Design review: a nanobody against EspD

The target is the ESX-1 secretion-associated protein EspD from Actinomycetota, possibly a single domain of it. The binder is a 113-residue nanobody (VHH).

Target sequence: MSDLGQQVGDVSVPESTEEFYAREFTVFNPAGSVGVTCNGRGQISALMLEPEALTNDETLAEEIVAIAGLARAKQRMELRLFTLLSAEAQGRNPDPIDRFCRRTQKLPTPEEYQDMESAEFARRYPA

Starting nanobody: DVQLVESGGGLVQPGGSLRLSCAASESISPYSYMAWYRQGPGEQRELVAVINGDGVLYYADSVKGRFTISRDNAKNMVYLLMSNLRPEDTAVYYCNRLFGGPWGQGTQVTVSS

Predicted complex (target, then binder):
Amino acid sequence: MSDLGQQVGDVSVPESTEEFYAREFTVFNPAGSVGVTCNGRGQISALMLEPEALTNDETLAEEIVAIAGLARAKQRMELRLFTLLSAEAQGRNPDPIDRFCRRTQKLPTPEEYQDMESAEFARRYPA
Amino acid sequence: DVQLVESGGGLVQPGGSLRLSCAASESISPYSYMAWYRQGPGEQRELVAVINGDGVLYYADSVKGRFTISRDNAKNMVYLLMSNLRPEDTAVYYCNRLFGGPWGQGTQVTVSS
């Protein structure tokens, strides 16, 4: 009867481009005290600060910029995956689209994004 | 490259159920999209379901409500639970990263009386 209730509700791909534009991609620092959201259009749309983040404001701006950079990179990774999944779901050959995403738009793969995130966290949050 | 090995296929009657497994040889990035595909006799391979670390992203219309993709990151496993199987679900099923490396052997599912 309620088959729709067993499906994960917010299936965004291969939904419309407008639905992708409305998606949100959030990155937090490891402590969870700084979070930055990038929407599907590539715009920074939200900042979350817990009180702990305010205790050392000398570096907070630099931290916010770093976390925002990761949020944008995450959005670019997700744009690549959305584009390729949409093509696959429509029966199109994804190979030339993947080459365009990688070579022309320079959108990161999931592995590349994970490397970016890991390197930034290792640099800013040692031990 | 991560190696992916499919298993769990078999012969089932219409209306039956199977769970397919996909074992990864090493850890899969939580950001990677993992997918099940299938290829019926004389047909092109079609995308069936997609999941990433945050949840399910896609089901083909032909399987919505009957198939469930899931993953267990601690075990490096991806699963496809298939229920209420129909003869048209007969195919070789493949697991891969979405747009990933070479295809494995797949696992045969045959739905027949």

The site is mostly helical, spanning target residues K74 to A89, P94 to D98 and P110 to E117, with loop residues around V11 and at R23 alongside. Numbering runs sequentially along each chain rather than by an antibody scheme. All structures and binding outcomes here come from computation, not experiment. Each trial edits the reference, meaning the best design so far, and is compared with it.

Trial 1. Y31L replaces a CDR1 tyrosine that lies against target M77, P110, Y113 and Q114 and hydrogen-bonds to E117. The Y31L form is predicted to grip the target far less tightly, and the edit is dropped. Its placement is too uncertain to assign contacts. Leucine has neither the broad ring nor the hydroxyl, and either loss could matter.

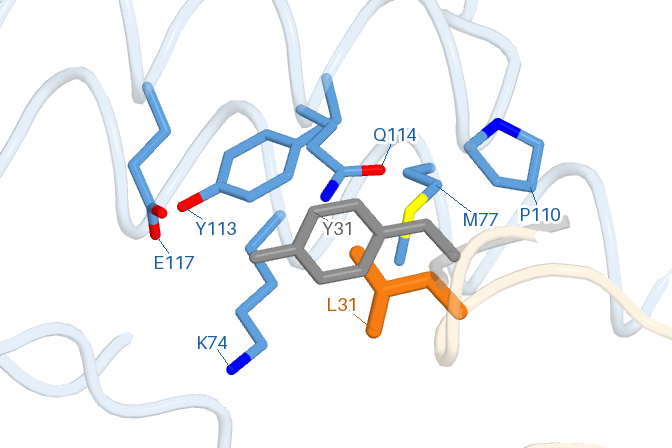
Y31L near target M77, Y113, Q114 and E117, with the old side chain gray, the new one orange and target residues blue. These views use one predicted model apiece and draw its polar contacts as dashes; the text follows the consensus of the predictions, so the two can differ.

Trial 2. S29L replaces a CDR1 serine that hydrogen-bonds to target Q114. In the model, S29L appears to impair binding severely, so the starting design remains the reference. No reliable pose emerges. Leucine's side chain cannot hydrogen-bond, and its bulk probably suits this polar spot poorly.

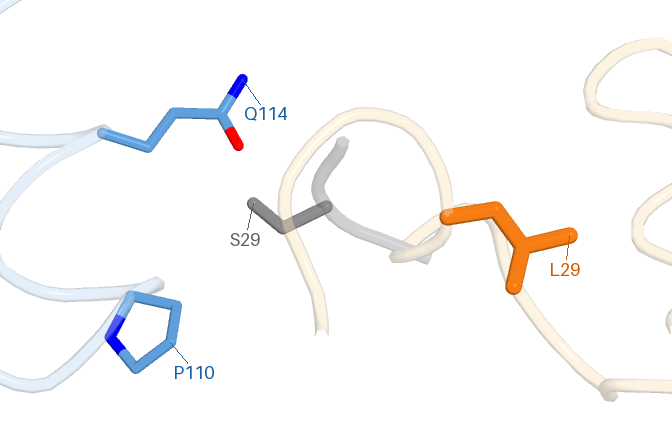
S29L, laid onto the earlier design's pose, near target P110 and Q114.

Trial 3. V56M changes a CDR2 valine that only grazes target V11. For the modelled complex, V56M is an affinity-enhancing change, and it becomes the reference. Methionine reaches target V11, S12, V13 and R23. The neighboring binder L57 gains backbone-to-backbone hydrogen bonds with target V11 and V13, and binder Y31 adds contact with target K74. The longer, flexible side chain plausibly helps the target loop settle alongside CDR2, where the backbones can pair.

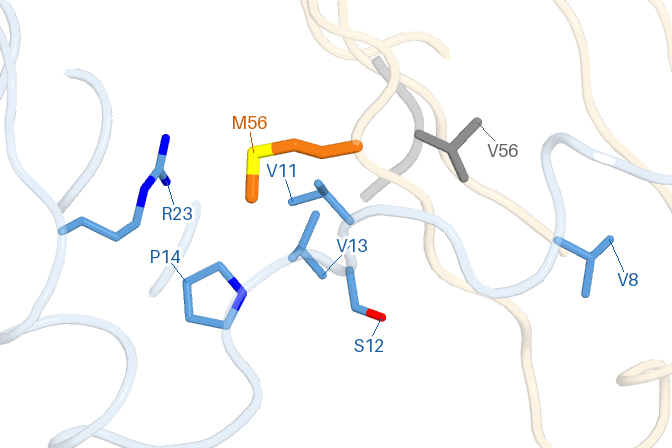
V56M beside target V11, S12, V13 and R23.

Trial 4. Y33S shortens a CDR1 tyrosine that contacts target V13, E78 and L81 and hydrogen-bonds to E78. Compared with the reference, Y33S is predicted to reduce affinity, and it is not kept. Serine retains only L81. Binder D54 now sits near the like-charged target E78, and binder Y31 loses target K74. Serine's hydroxyl is probably too close to the backbone to stand in for tyrosine's.

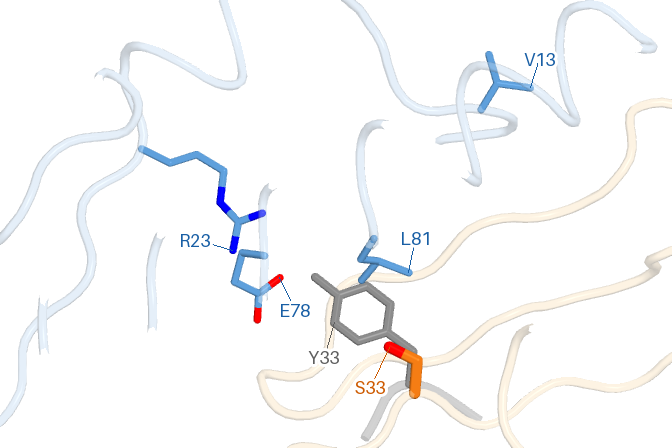
Y33S near target V13, E78 and L81.

Trial 5. L98W enlarges a CDR3 leucine that has no persistent target contact in the reference. The L98W form is expected to hold the target less tightly and is set aside. Tryptophan nevertheless meets target L81, L84 and L85 and hydrogen-bonds to E88, while binder F99 loses target L85. These contacts do not explain the decline, though the large double ring may fit awkwardly.

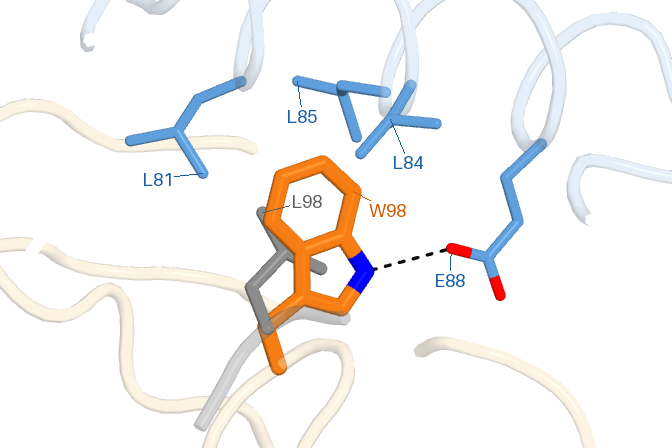
L98W near target L81, L84, L85 and E88.

Trial 6. Y31H alters the CDR1 tyrosine, which now contacts target K74, M77, Y113, Q114 and E117, with its hydrogen bond to E117. Y31H appears to weaken predicted binding greatly, and the reference stands. Histidine touches target M77, P110, Y113 and Q114 but misses K74 and E117, and binder D54 approaches target E78. The smaller ring seems unable to span the patch.

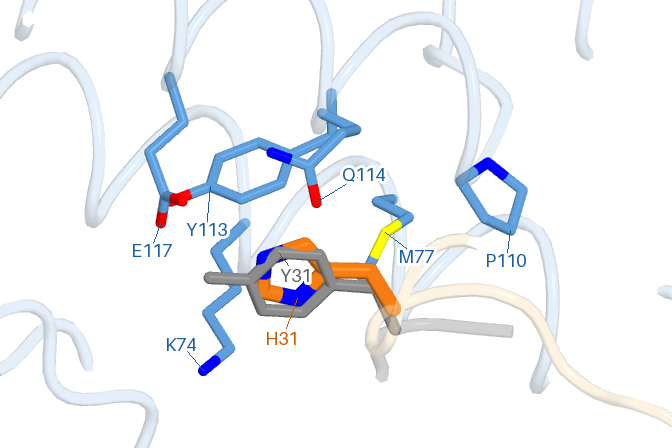
Y31H among target K74, M77, P110, Y113, Q114 and E117.

Trial 7. L57W changes the CDR2 leucine whose backbone pairs with target V11 and V13. In the computed complex, L57W is an affinity-reducing change, and it is discarded. The pairing survives, and tryptophan adds contact from target G9 through S12, hydrogen-bonding to the G9 backbone. Binder G55 also pairs with the backbone of target D10 and V11. Binder D54 again comes near target E78, which may offset these gains, but the contacts give no clear explanation.

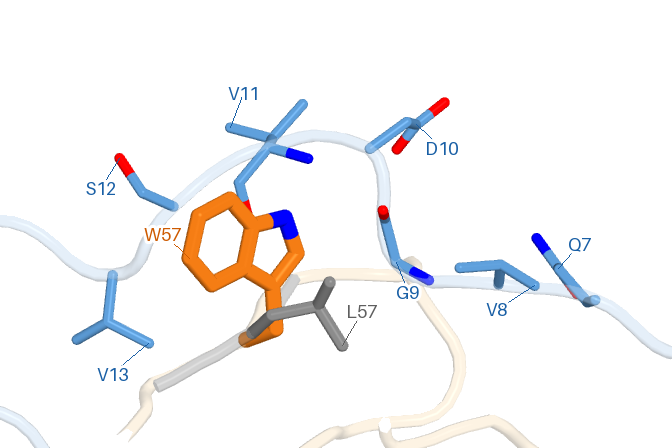
L57W along the target stretch from Q7 to V13.

Trial 8. Y31F removes only the hydroxyl from the binder tyrosine that rests on target K74, M77, Y113 and Q114 and bonds to E117. Y31F is predicted to reduce affinity sharply against the reference and is not adopted. The model finds no dependable placement. Since the ring is preserved, this points to the hydroxyl, and probably its bond to E117, as a key part of the anchor.

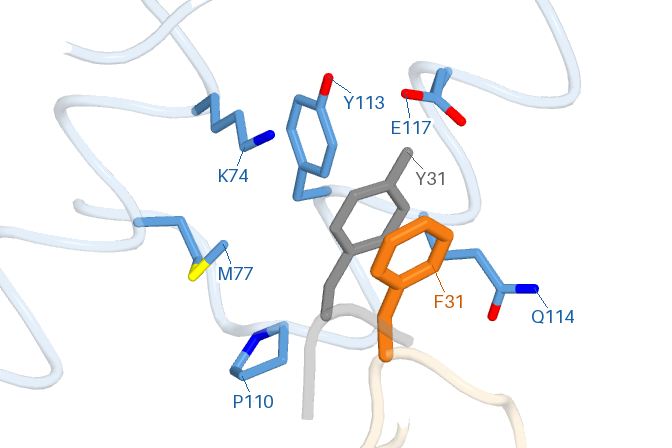
Y31F near target K74, M77, Y113, Q114 and E117.

Trial 9. Y31K puts lysine in place of the same tyrosine, with its ring on target M77 and Y113 and its hydroxyl at E117. The Y31K form has a much weaker predicted grip, leaving the reference unchanged. Its pose is unresolved. Lysine could in principle pair with E117, but it offers no flat face and may be repelled by target K74.

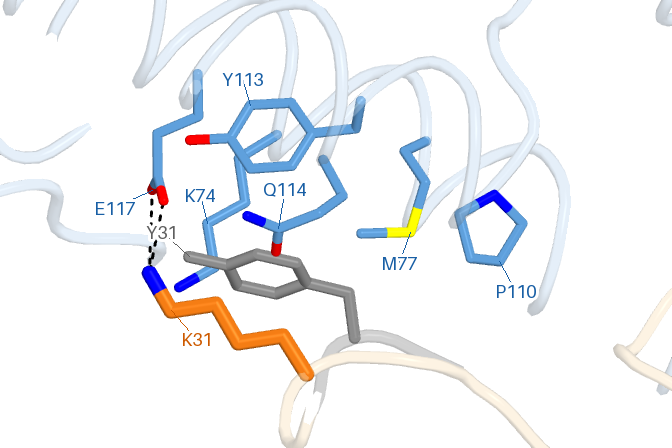
Y31K near target K74, M77, Y113 and E117.

Trial 10. Y33L swaps out the CDR1 tyrosine that touches target V13 and L81 and hydrogen-bonds to E78. Y33L appears to impair modelled binding heavily and is dropped. No trustworthy complex is obtained. Together with Y33S, this suggests that the position needs both ring bulk and a polar tip long enough to reach E78.

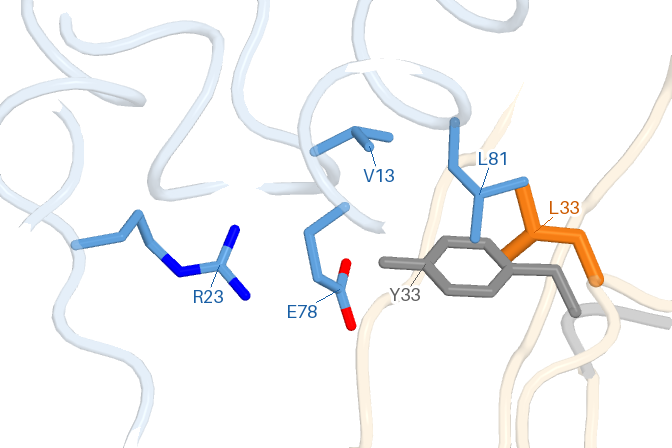
Y33L near target V13, E78 and L81.

Trial 11. P30D replaces a CDR1 proline in marginal contact with target Q114. For the modelled complex, P30D is a strongly affinity-reducing change, and it is not kept. The pose is uncertain, and so little lost contact cannot explain the result. Proline may shape the loop between binder S29 and Y31, or aspartate may be unwelcome near target E111 and E117.

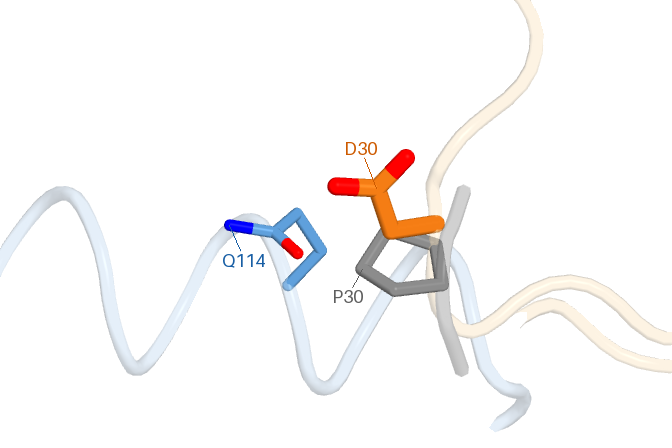
P30D beside target Q114.

Trial 12. Y31L returns, now on the V56M background, where the tyrosine contacts target K74, M77, Y113 and Q114 and bonds to E117. Compared with the reference, it is predicted to lower affinity drastically and is again dropped. Once more there is no reliable placement. The added CDR2 contacts apparently cannot make up for this tyrosine.

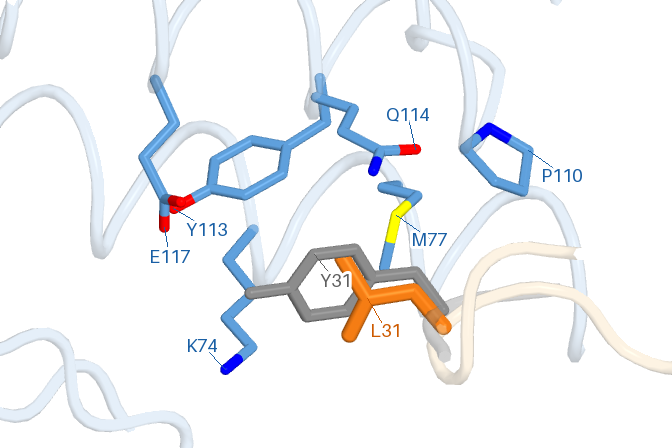
Y31L near target K74, M77, P110, Y113, Q114 and E117.

Trial 13. L98Y revisits the CDR3 leucine that lacks lasting target contact. The L98Y form is predicted to grip more tightly, making V56M/L98Y the reference. Tyrosine lies against target L81, L84, L85 and E88 and hydrogen-bonds to E88. The pose shifts: binder M56 gains target P14, binder F99 trades target L85 for D95 and D98, and binder Y58 loses target V13. Tryptophan made similar contacts with the opposite outcome, so tyrosine's advantage may lie in its slimmer shape or the position of its polar group.

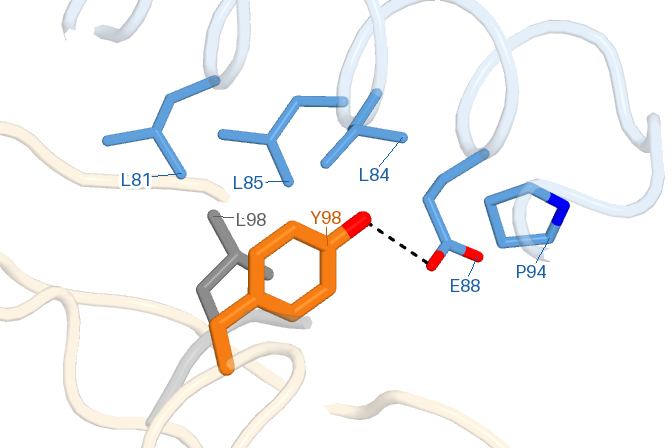
L98Y near target L81, L84, L85 and E88.

Trial 14. S29H enlarges the CDR1 serine that hydrogen-bonds to target Q114. S29H appears to impair binding in the model, and the reference stays. Histidine keeps a hydrogen bond to Q114 and also rests against it, so lost contacts are not the explanation. With S29L, the result suggests a preference for a small side chain.

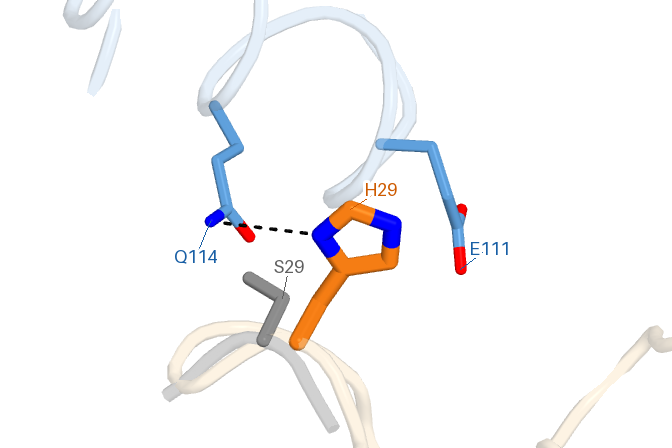
S29H near target E111 and Q114.

Trial 15. Y31R substitutes arginine for the binder tyrosine spanning target K74, M77, Y113, Q114 and E117. In the predicted complex, Y31R is a large affinity-reducing change, and it is set aside. Arginine forms a salt bridge with E117 and touches Y113 and Q114, but loses M77 and brings positive charge near K74. Binder M56 also loses target P14 and R23. Engaging E117 seems insufficient without the neutral aromatic ring.

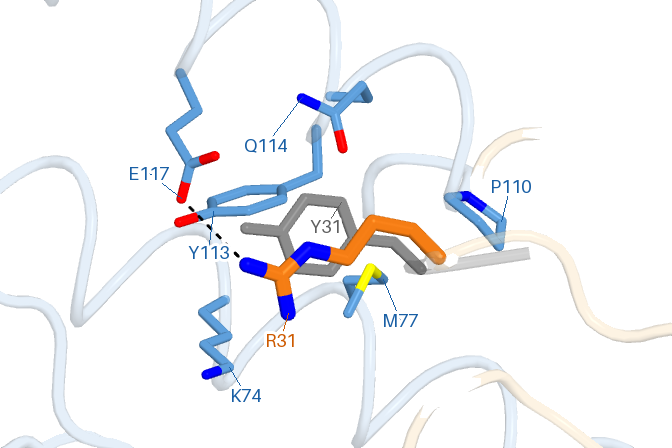
Y31R among target K74, M77, Y113, Q114 and E117.

Trial 16. F99E replaces a CDR3 phenylalanine that contacts target L84, P94, D95 and D98. Relative to the reference, F99E is predicted to reduce affinity greatly and is not adopted. Glutamate loses those contacts and sits near the like-charged target E111, although binder V50 picks up target L85. Lost hydrophobic packing and charge repulsion probably both contribute.

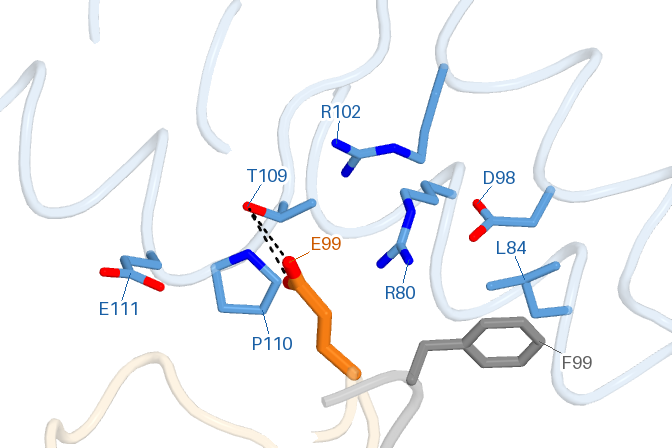
F99E near target R80, L84, D98 and E111.

Trial 17. M56K changes the CDR2 methionine that lies along target V11 to P14 and R23. The M56K form is expected to grip about as tightly, so methionine stays. Lysine makes a salt bridge with target E15 but is close to the positive R23. As the pose shifts, binder L57 loses its backbone bond to target V13, while binder V50, Y58 and Y59 gain target L85, P14 and S12, respectively. Gains and losses seem to cancel.

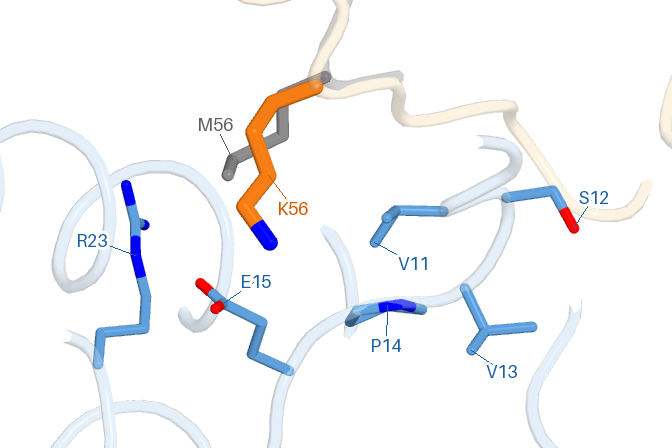
M56K near target V11, S12, V13, P14, E15 and R23.

Trial 18. G100E adds a side chain to a CDR3 glycine with no consistent target contact. G100E appears to improve predicted binding greatly and is carried forward. Glutamate rests on target P110 and hydrogen-bonds to the backbone of E111, despite their like charges. Binder Y98 gains a hydrogen bond to the target L85 backbone, and the binder F99 backbone bonds to target R80. The salt bridge from binder R97 to target E111 disappears, as do binder M56's contact with target P14 and binder F99's with target D95. The glutamate may cap the helix beginning near P110, whose free backbone NH groups would suit a carboxylate, and replacing glycine may also steady CDR3.

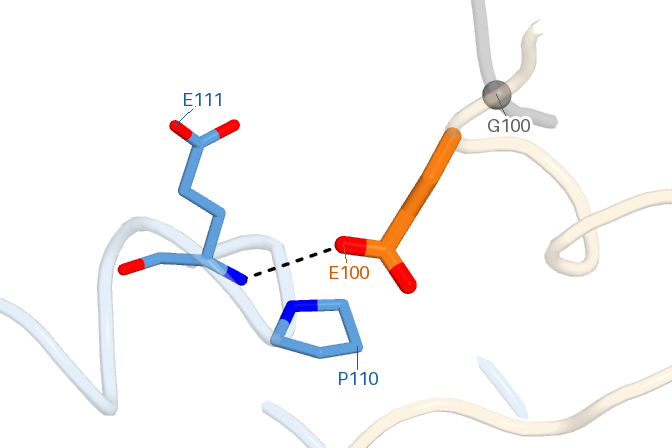
G100E beside target P110 and E111.

The best design overall is V56M/L98Y/G100E. It is predicted to bind far better than the starting nanobody, and its interface is modelled with confidence.

Final nanobody: DVQLVESGGGLVQPGGSLRLSCAASESISPYSYMAWYRQGPGEQRELVAVINGDGMLYYADSVKGRFTISRDNAKNMVYLLMSNLRPEDTAVYYCNRYFEGPWGQGTQVTVSS

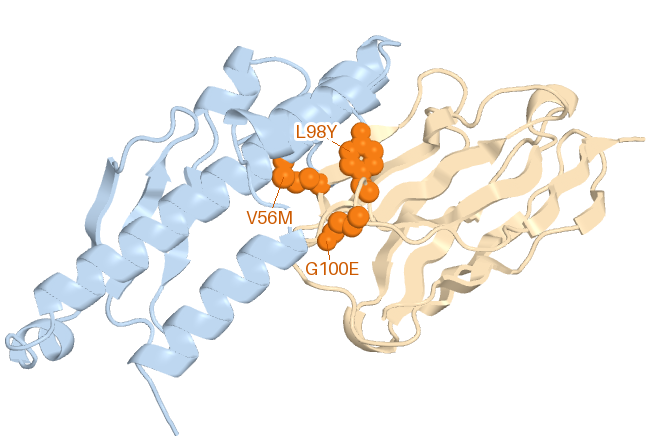
The whole final complex, with the target pale blue, the binder pale orange and side chains that differ from the start as orange spheres.

In CDR1, the predictions favor keeping the starting residues. Binder position 31 is the most thoroughly probed anchor and wants tyrosine, whose ring covers the patch around target M77 and Y113 while its hydroxyl reaches E117. Tyrosine is also favored at 33, facing target E78 and L81, along with serine at 29 for target Q114 and proline at 30.

In CDR2, the predictions favor a long, flexible side chain at binder 56, with lysine about equal to methionine, and leucine at 57, whose backbone pairs with target V11 and V13. In CDR3, they favor tyrosine at 98 against target L84, L85 and E88, phenylalanine at 99 against target L84 and P94, and glutamate at 100 at the backbone of target E111.

They argue against replacing the tyrosines at binder 31 and 33, enlarging 29, placing tryptophan at 57 or 98, and putting an acid at 30 or 99. Charge has to be judged position by position, since glutamate is strongly disfavored at binder 99 and strongly favored next door. Extra contacts alone do not ensure better predicted binding.